# A nanobody against a 2Fe-2S protein

The target is a 2Fe-2S iron-sulfur cluster-binding protein from Hyphomicrobiales.

Target sequence: MTTITFIQPDGAAREVVAKPGESGMQAATRAGVEGIIGECGGSCMCATCHVEVAPQDIGRLPPRDDIEQEMLESILTDVPEGSRLCCQIKLVPELDGLVLHVVEIAG

Starting nanobody, numbered sequentially along the chain: QVQLVESGGGLVQPRGSLRLSCAASGFTVSKAVMSWYRQAPGKEREMVSTIFAKSGITNYSDSVKGRFTISRDNAKNTVYLHMNSLKPEDTAVYYCNAHMKYKIPWGQGTQVTVSS

In silico complex, binder last:
Amino acid sequence: MTTITFIQPDGAAREVVAKPGESGMQAATRAGVEGIIGECGGSCMCATCHVEVAPQDIGRLPPRDDIEQEMLESILTDVPEGSRLCCQIKLVPELDGLVLHVVEIAG
Amino acid sequence: QVQLVESGGGLVQPRGSLRLSCAASGFTVSKAVMSWYRQAPGKEREMVSTIFAKSGITNYSDSVKGRFTISRDNAKNTVYLHMNSLKPEDTAVYYCNAHMKYKIPWGQGTQVTVSS
Repeated sequence: MTTITFIQPDGAAREVVAKPGESGMQAATRAGVEGIIGECGGSCMCATCHVEVAPQDIGRLPPRDDIEQEMLESILTDVPEGSRLCCQIKLVPELDGLVLHVVEIAG
Repeated sequence: QVQLVESGGGLVQPRGSLRLSCAASGFTVSKAVMSWYRQAPGKEREMVSTIFAKSGITNYSDSVKGRFTISRDNAKNTVYLHMNSLKPEDTAVYYCNAHMKYKIPWGQGTQVTVSS
């Protein structure tokens, strides 16, 4: 069982129990997490699933691939190590307790 | 100030073609991830196509793959959507957007209607 905490833009926490094979975006949209839109359906062609991974959790995730990196670079001047598109985070049991801070982009 | 203006929509027969334009001002299209979206009446807005700035990679939704092509003309600061083999289900308002530093501006949209 994998439980993820999304910290919404207003600071409110939403705990979500992941289904097998779900991405962070799929879990967030299923649970109605504020600020995760997923306009491109998880194809990494938009930045509407942008999260900052809590500092203690950054090392638990594989590095960004080139397309994720380029999308984040398109919207951020400097891409922090913890910046991720949560559609690219596969929710495996090893990630139980992962904390993701939802980031909203104006516009 | 950033602006995106779509044009080129209209009424077209099935299996016809159209070219949509997204003219940008206030930023350089070659430095942004540019996308086309569409929204049909009563439906959620959906991604149609994207062109990445640095890599130049293009991507398409399954519903348009093989029929639509995204391109950009850096000299005119404009992104195009070349639509071929149009179907009535392609009827929608088409929008462009840009992923740029700390904002995602959208255009006002252009209507495409494919008559049956």

All structures and binding effects described here are computed predictions, not measurements.

## CDR2 and the edge of CDR3

The first round pairs two swaps in the binder, N59S and K103Q. N59 in CDR2 rests against target M45, while K103 in CDR3 only grazes target I105 and A106. Under these swaps the interface is predicted to become weaker, and the starting design remains the parent, the best design so far. The variant has no reliable docked position. Serine may be too short to cover M45, but the lost charge at 103 could also matter.

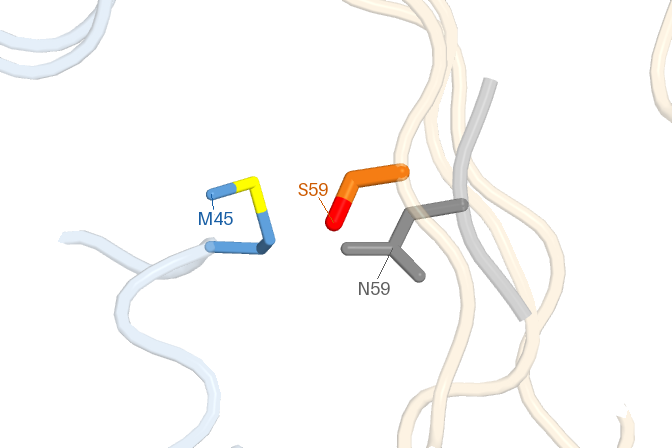
N59S beside target M45, with the old side chain in gray, the new one in orange and target residues in blue. Here and below, any dashes link polar atoms that lie close in one sampled model; the discussion ignores those that don't recur across predictions.

Round 2 combines S55E and M100L. Binder S55 makes two hydrogen bonds with target E70, one involving backbone, and M100 brushes target S74 and I75. Checked in silico, the pair looks like a downgrade and is set aside. No dependable complex emerges. Glutamate at 55 would put a negative charge where a hydroxyl faces the acidic E70, a plausible but unisolated cause.

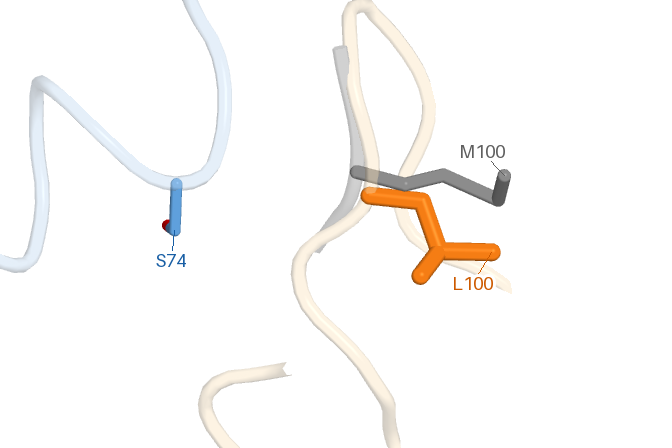
M100L beside target S74.

Round 3 tries F52W with S55G. The ring of binder F52 lies against target M45, I67, E70 and M71, near the bonds from S55 to E70. The swaps make the nanobody bind worse in the prediction, so the parent stays. The variant's placement is uncertain. Tryptophan may overfill this largely nonpolar patch, and glycine removes the serine hydroxyl; either could be responsible.

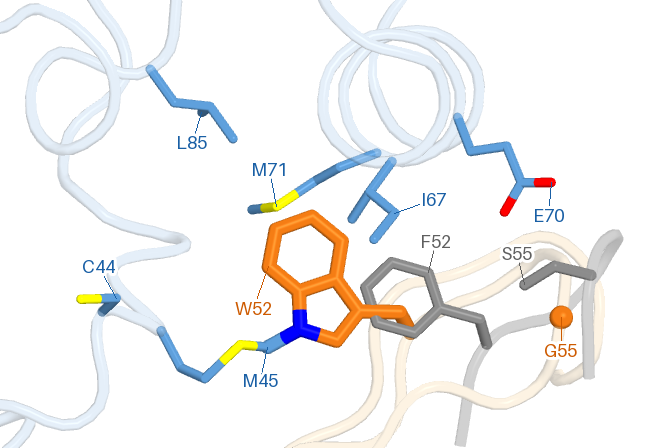
F52W and S55G, with target residues including M45, I67, E70 and M71.

Round 4 makes a single swap, I57Y, at a CDR2 residue that leans on target I67. Predicted binding improves, and this variant becomes the parent. Y57 keeps the I67 contact and also reaches target M45. The broad aromatic ring probably spans two hydrophobic side chains where isoleucine covers only one.

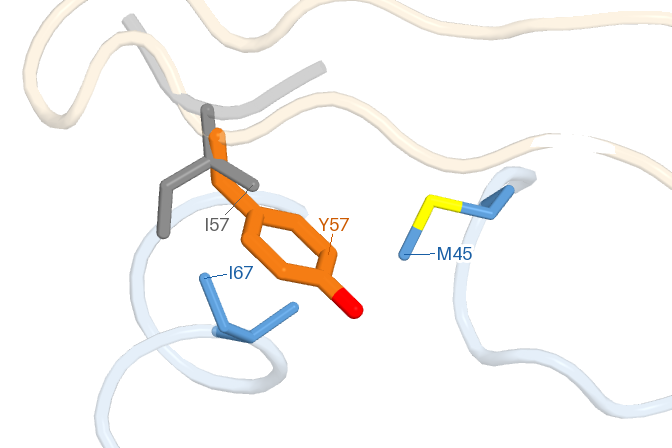
I57Y with target M45 and I67.

## The surfaces around target M45, E70 and I75

Round 5 brings together M100L and Y102E. Binder M100 is marginal to target S74 and I75, whereas Y102 lies against target L76 and T77 and hydrogen-bonds to the backbone of I75 and T77. With both swaps, the modelled interface becomes weaker, and neither is kept. The variant finds no convincing pose. Losing the ring and placing an acid near target D78 may both be costly, although Y102E is not tested alone.

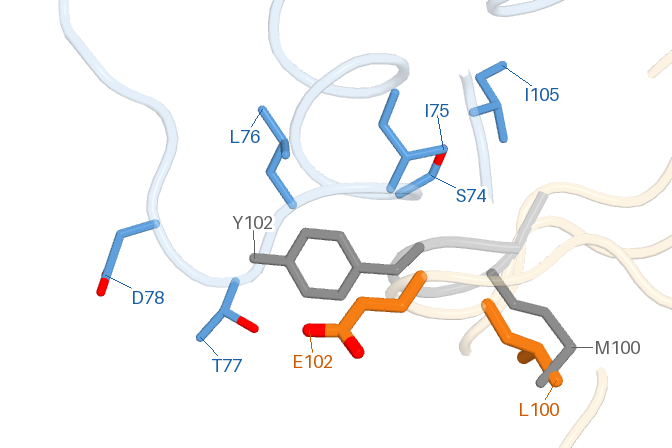
Y102E and M100L, with target S74 through D78 and I105.

Round 6 introduces T50V and N59L, replacing two polar binder residues that both touch target M45. On computation this looks like a step down, leaving the parent unchanged. There is no trustworthy arrangement to inspect. Nonpolar side chains might seem natural partners for methionine, but the shape or polarity of at least one original residue apparently matters.

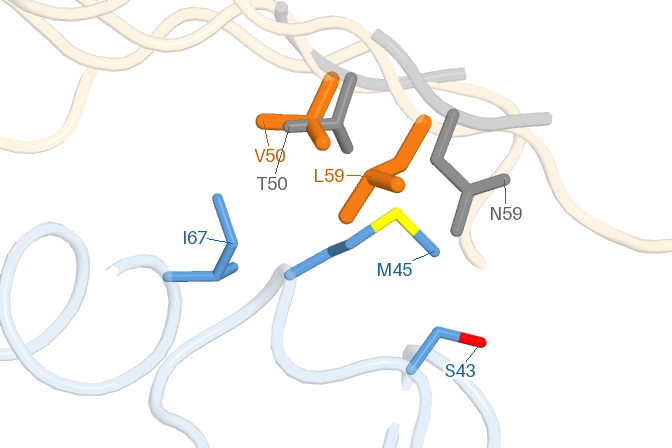
N59L and T50V, with target S43, M45 and I67.

Round 7 tests A53N. Binder A53 meets target E70 through a backbone hydrogen bond. The swap is expected to make the nanobody bind no differently, and the parent is retained. N53 only skims E70, without that bond, which suggests that this particular link contributes little.

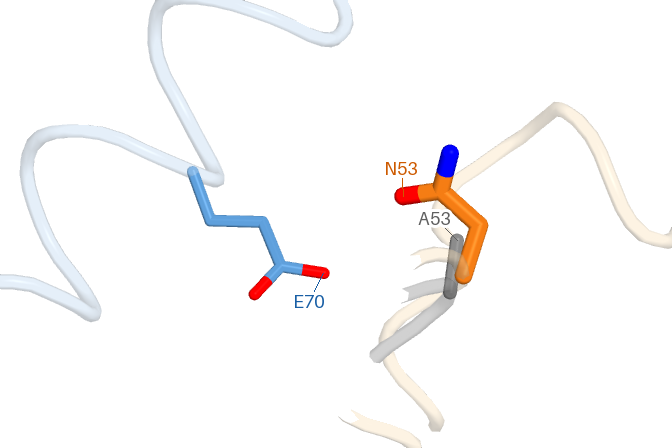
A53N beside target E70.

Round 8 joins M100L to I104V in CDR3. M100 has slight contact with target S74 and I75, and binder I104 sits against target I105. Computed binding improves, and both swaps pass into the new parent. L100 remains as peripheral as methionine, while V104 lightly touches target I105, A106 and G107. A smaller side chain may let the loop settle beside the end of the target chain, but the contacts show no clear gain, and neither swap can take the credit alone.

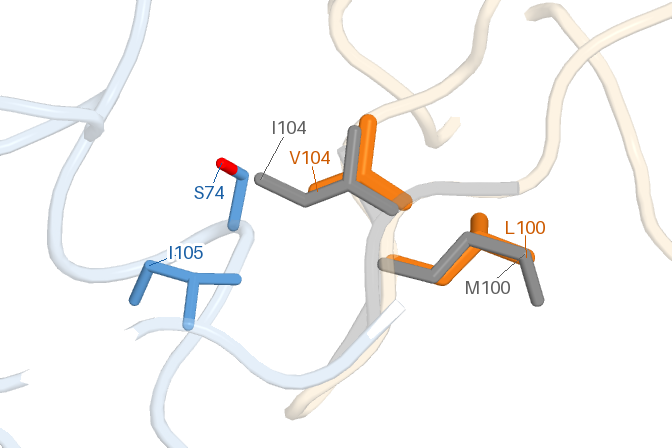
I104V and M100L, with target S74 and I105.

Round 9 pairs T50P with K54N. Binder T50 touches target M45; K54 lies against target E70, shares a backbone hydrogen bond with it and forms a salt bridge to target E73. Under these swaps the predicted interface becomes much weaker, and they are dropped. N54 keeps the E70 contacts but loses the salt bridge. P50 has no lasting target contact, and binder Y57 also loses M45, although binder H99 gains a bond to the backbone of target A47. Poorer coverage of M45 and the missing charge pair probably outweigh that gain.

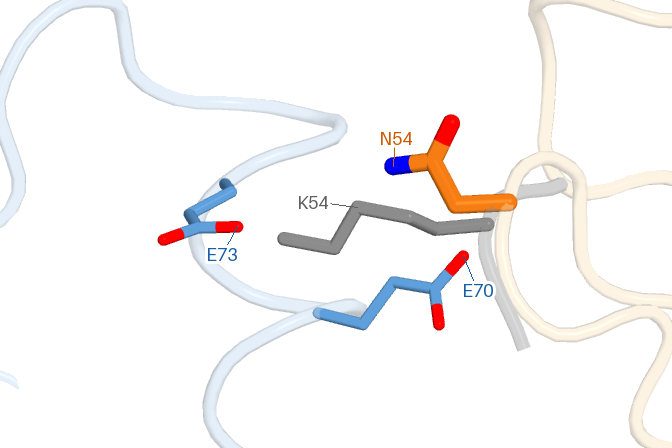
K54N with target E70 and E73.

Round 10 combines A53L and S55D, at two binder positions that hydrogen-bond to target E70. Evaluated in silico, the pair looks like a major downgrade, so the parent stands. The variant cannot be placed with confidence. Like glutamate earlier, aspartate at 55 would face another acid, although the bulk of leucine at 53 may contribute too.

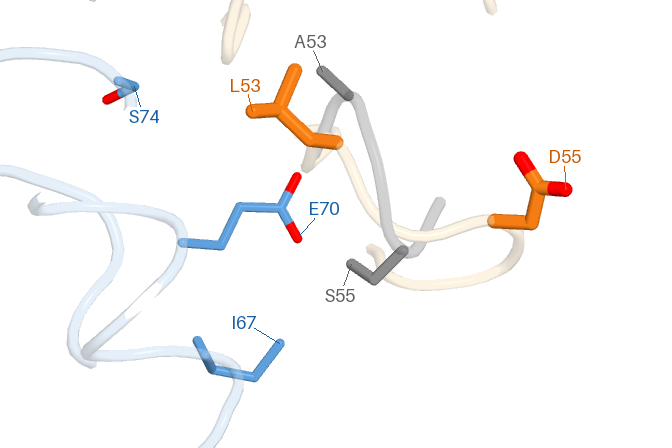
A53L and S55D, with the variant laid onto the parent's pose near target I67, E70 and S74.

Round 11 makes the lone swap F52I, removing the binder ring that contacts target M45, I67, E70 and M71. This makes the nanobody bind far worse by prediction, and F52 is kept. No credible binding position remains. Isoleucine is also hydrophobic, so the likely requirement is the size and flat shape of phenylalanine.

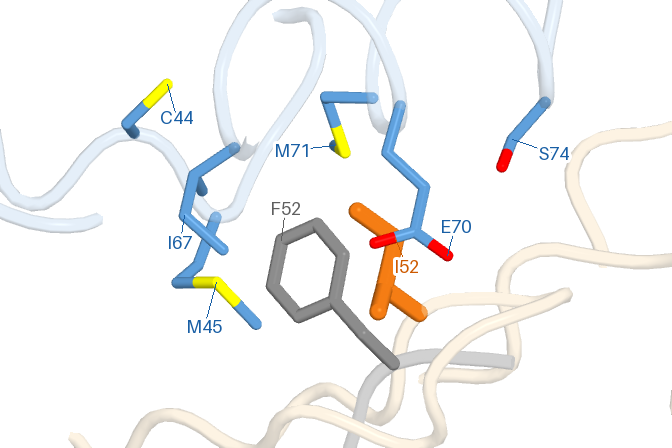
F52I with target residues including M45, I67, E70 and M71.

Round 12 tries V104L, where the parent's valine just reaches target I105, A106 and G107. Modelled binding deteriorates sharply, and valine stays. L104 presses against I105, while binder K101 loses its main-chain hydrogen bond with target S74. New contacts from binder V33 to S74 and from binder T50 to the backbone of target M45 do not compensate. The longer side chain may push CDR3 out of its preferred position.

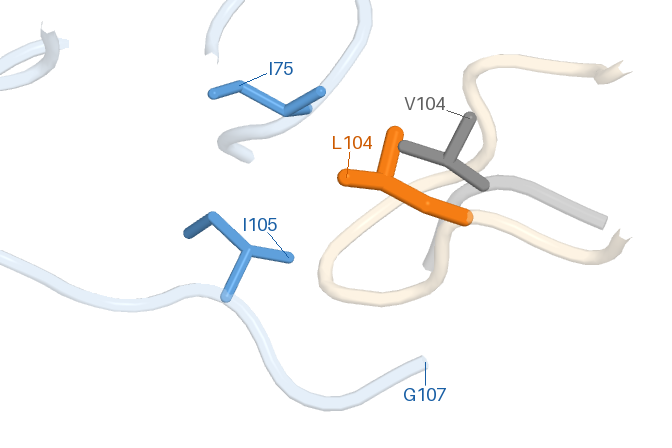
V104L with target I75, I105 and G107.

Round 13 tests A53K, again at the alanine with a backbone bond to target E70. The interface is predicted to become much weaker, and the swap is discarded. K53 keeps that bond and touches target S74. Binder V33 gains packing and a backbone bond with S74, and binder T50 bonds to the backbone of target M45, but binder H99 loses target I75. These contacts do not readily explain so large a decline. Since asparagine is tolerated, the length or charge of lysine may disturb the fit.

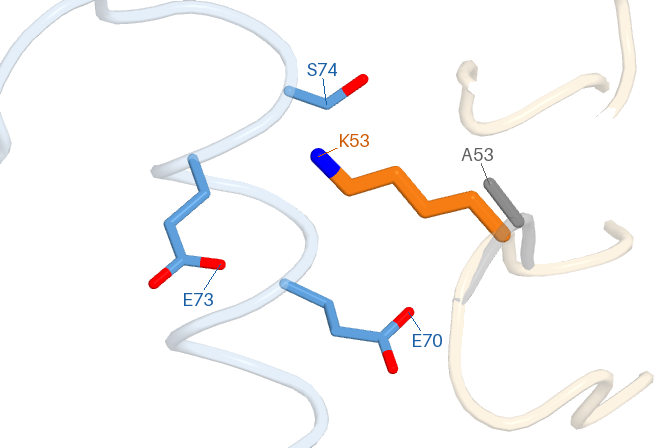
A53K with target E70, E73 and S74.

## CDR3 and the target segment from S74 to T77

Round 14 makes the swap H99Q. In the parent, binder H99 nestles against target C46, M71 and I75. The computed result looks like a downgrade, and the parent is unchanged. Q99 retains only M71. Binder K101 picks up I75, but binder Y102 loses both its packing and its hydrogen bond with target T77. Glutamine seems to seat the loop less well along this segment.

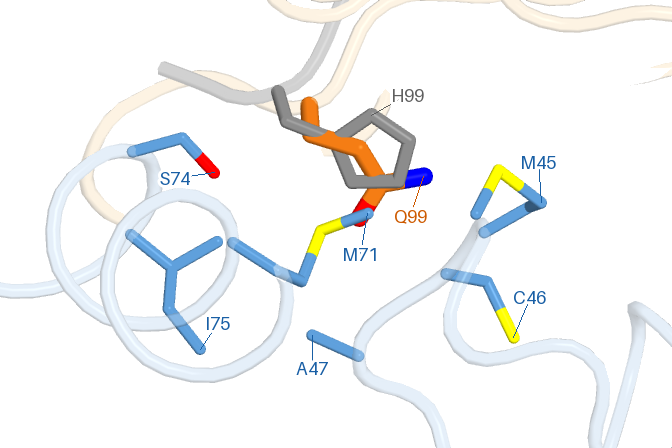
H99Q with target residues including C46, M71, S74 and I75.

Round 15 tries H99L, replacing the same histidine against target C46, M71 and I75. Leucine is predicted to make the nanobody bind far worse and is not adopted. The model offers no secure pose. Despite its nonpolar neighbours, this position may need a side chain that can form hydrogen bonds, or one of a different shape.

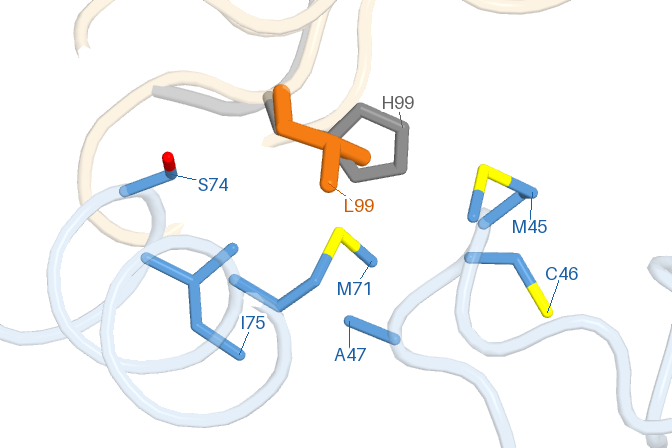
H99L with target residues including C46, M71, S74 and I75.

Round 16 combines T58I and K103R. Binder T58 has no consistent contact with the target, and K103 grazes target A106. Expected binding improves, and both swaps enter the parent. I58 still makes no steady contact, while R103 lightly touches target I105 as well as A106. So small a difference does not explain the gain, which could come from either swap or both.

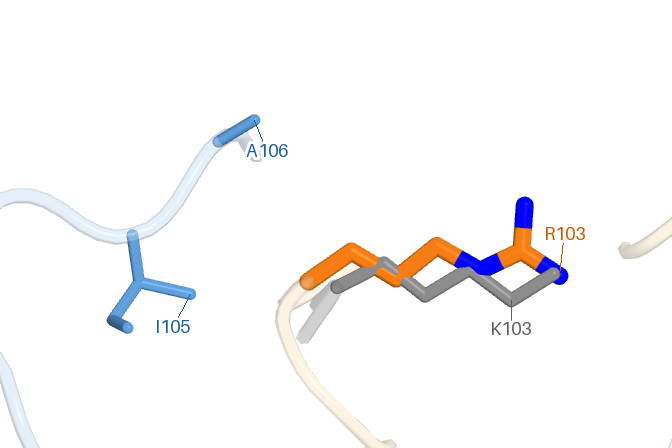
K103R with target I105 and A106.

Round 17 tests K101R. Binder K101 hydrogen-bonds to the backbone of target E73 and L76, pairs main chain to main chain with S74, and lies along L76 and T77. Under this swap the modelled interface becomes weaker, so lysine stays. R101 keeps only the S74 bond and the T77 packing. The charge is unchanged, which suggests that lysine's compact amino group fits these backbone oxygens better than arginine's broad, flat end.

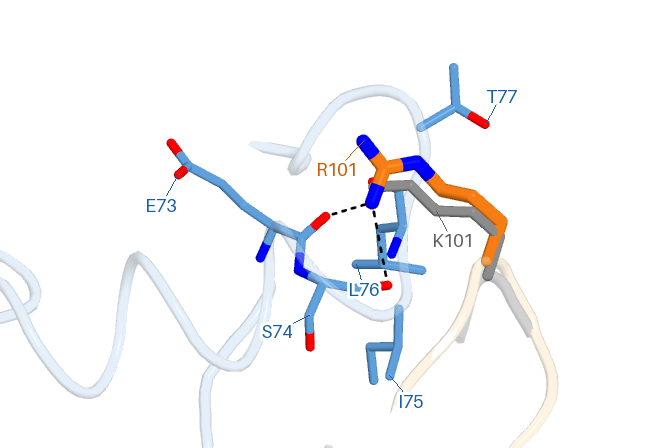
K101R with target E73 through T77.

Round 18 makes the swap H99N, at the histidine that contacts target C46, M71 and I75. Checked computationally, it looks like an upgrade and is carried forward. N99 gives up C46 and M71, keeps I75, and both touches and hydrogen-bonds to target S74. Binder V33 also meets S74, while the backbone bonds from binder A53 to target E70 and from K101 to S74 disappear. The short amide probably sits at the right distance for S74, a bond that the longer glutamine does not make and leucine's side chain cannot.

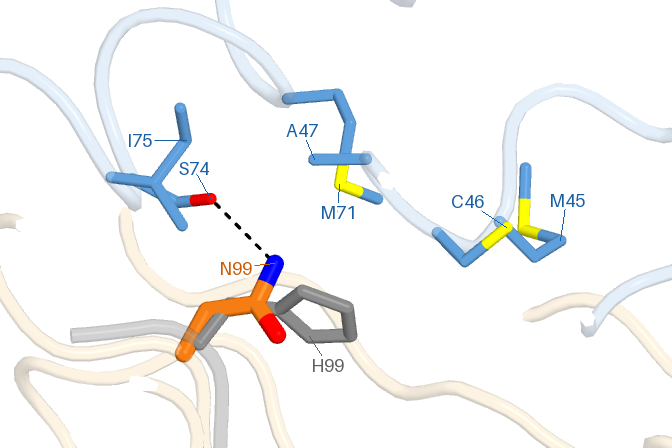
H99N with target residues including C46, M71, S74 and I75.

## The assembled interface

The best design overall carries I57Y, T58I, H99N, M100L, K103R and I104V. It is predicted to bind far better than the starting nanobody, with moderate confidence in the modelled interface.

Final sequence: QVQLVESGGGLVQPRGSLRLSCAASGFTVSKAVMSWYRQAPGKEREMVSTIFAKSGYINYSDSVKGRFTISRDNAKNTVYLHMNSLKPEDTAVYYCNANLKYRVPWGQGTQVTVSS

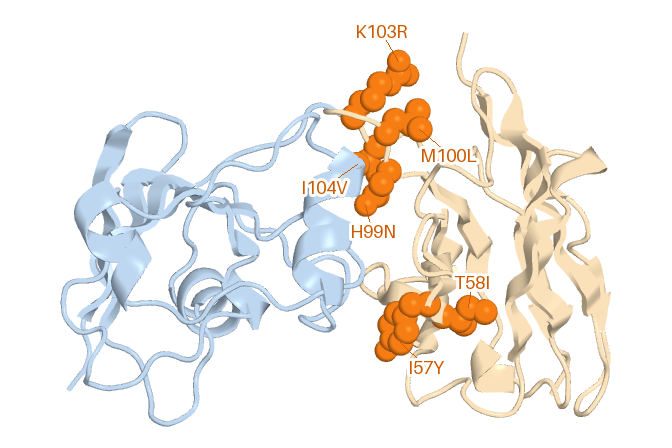
The final complex, with the target in pale blue, the binder in pale orange and side chains that differ from the start as orange spheres.

## What this target wants from a binder

The predictions favor aromatic cover over target M45, I67 and M71: phenylalanine at binder position 52 and tyrosine at 57, with T50 and N59 flanking M45. At the acidic target pair E70 and E73, they favor keeping the hydrogen bonds of S55 and the salt bridge of K54, though the evidence comes from paired swaps. In the framework, binder Y37, R45 and W106 meet target E39, and binder M47 touches target C40 and M45; none of these is varied.

Along target S74 to T77, the preferred arrangement is a short amide at binder position 99, lysine at 101 and the original tyrosine at 102. Position 104 suits the compact valine, which in the final model shares a main-chain hydrogen bond with target A106. I58, L100 and R103 accompany predicted gains without proven individual roles.

The predictions argue against isoleucine at 52, lysine at 53, glutamine or leucine at 99, arginine at 101 and leucine at 104. With less certainty, they also discourage acids at 55 or 102 and proline at 50. Across this interface, exact length and shape appear to matter more than simply matching charge or hydrophobicity.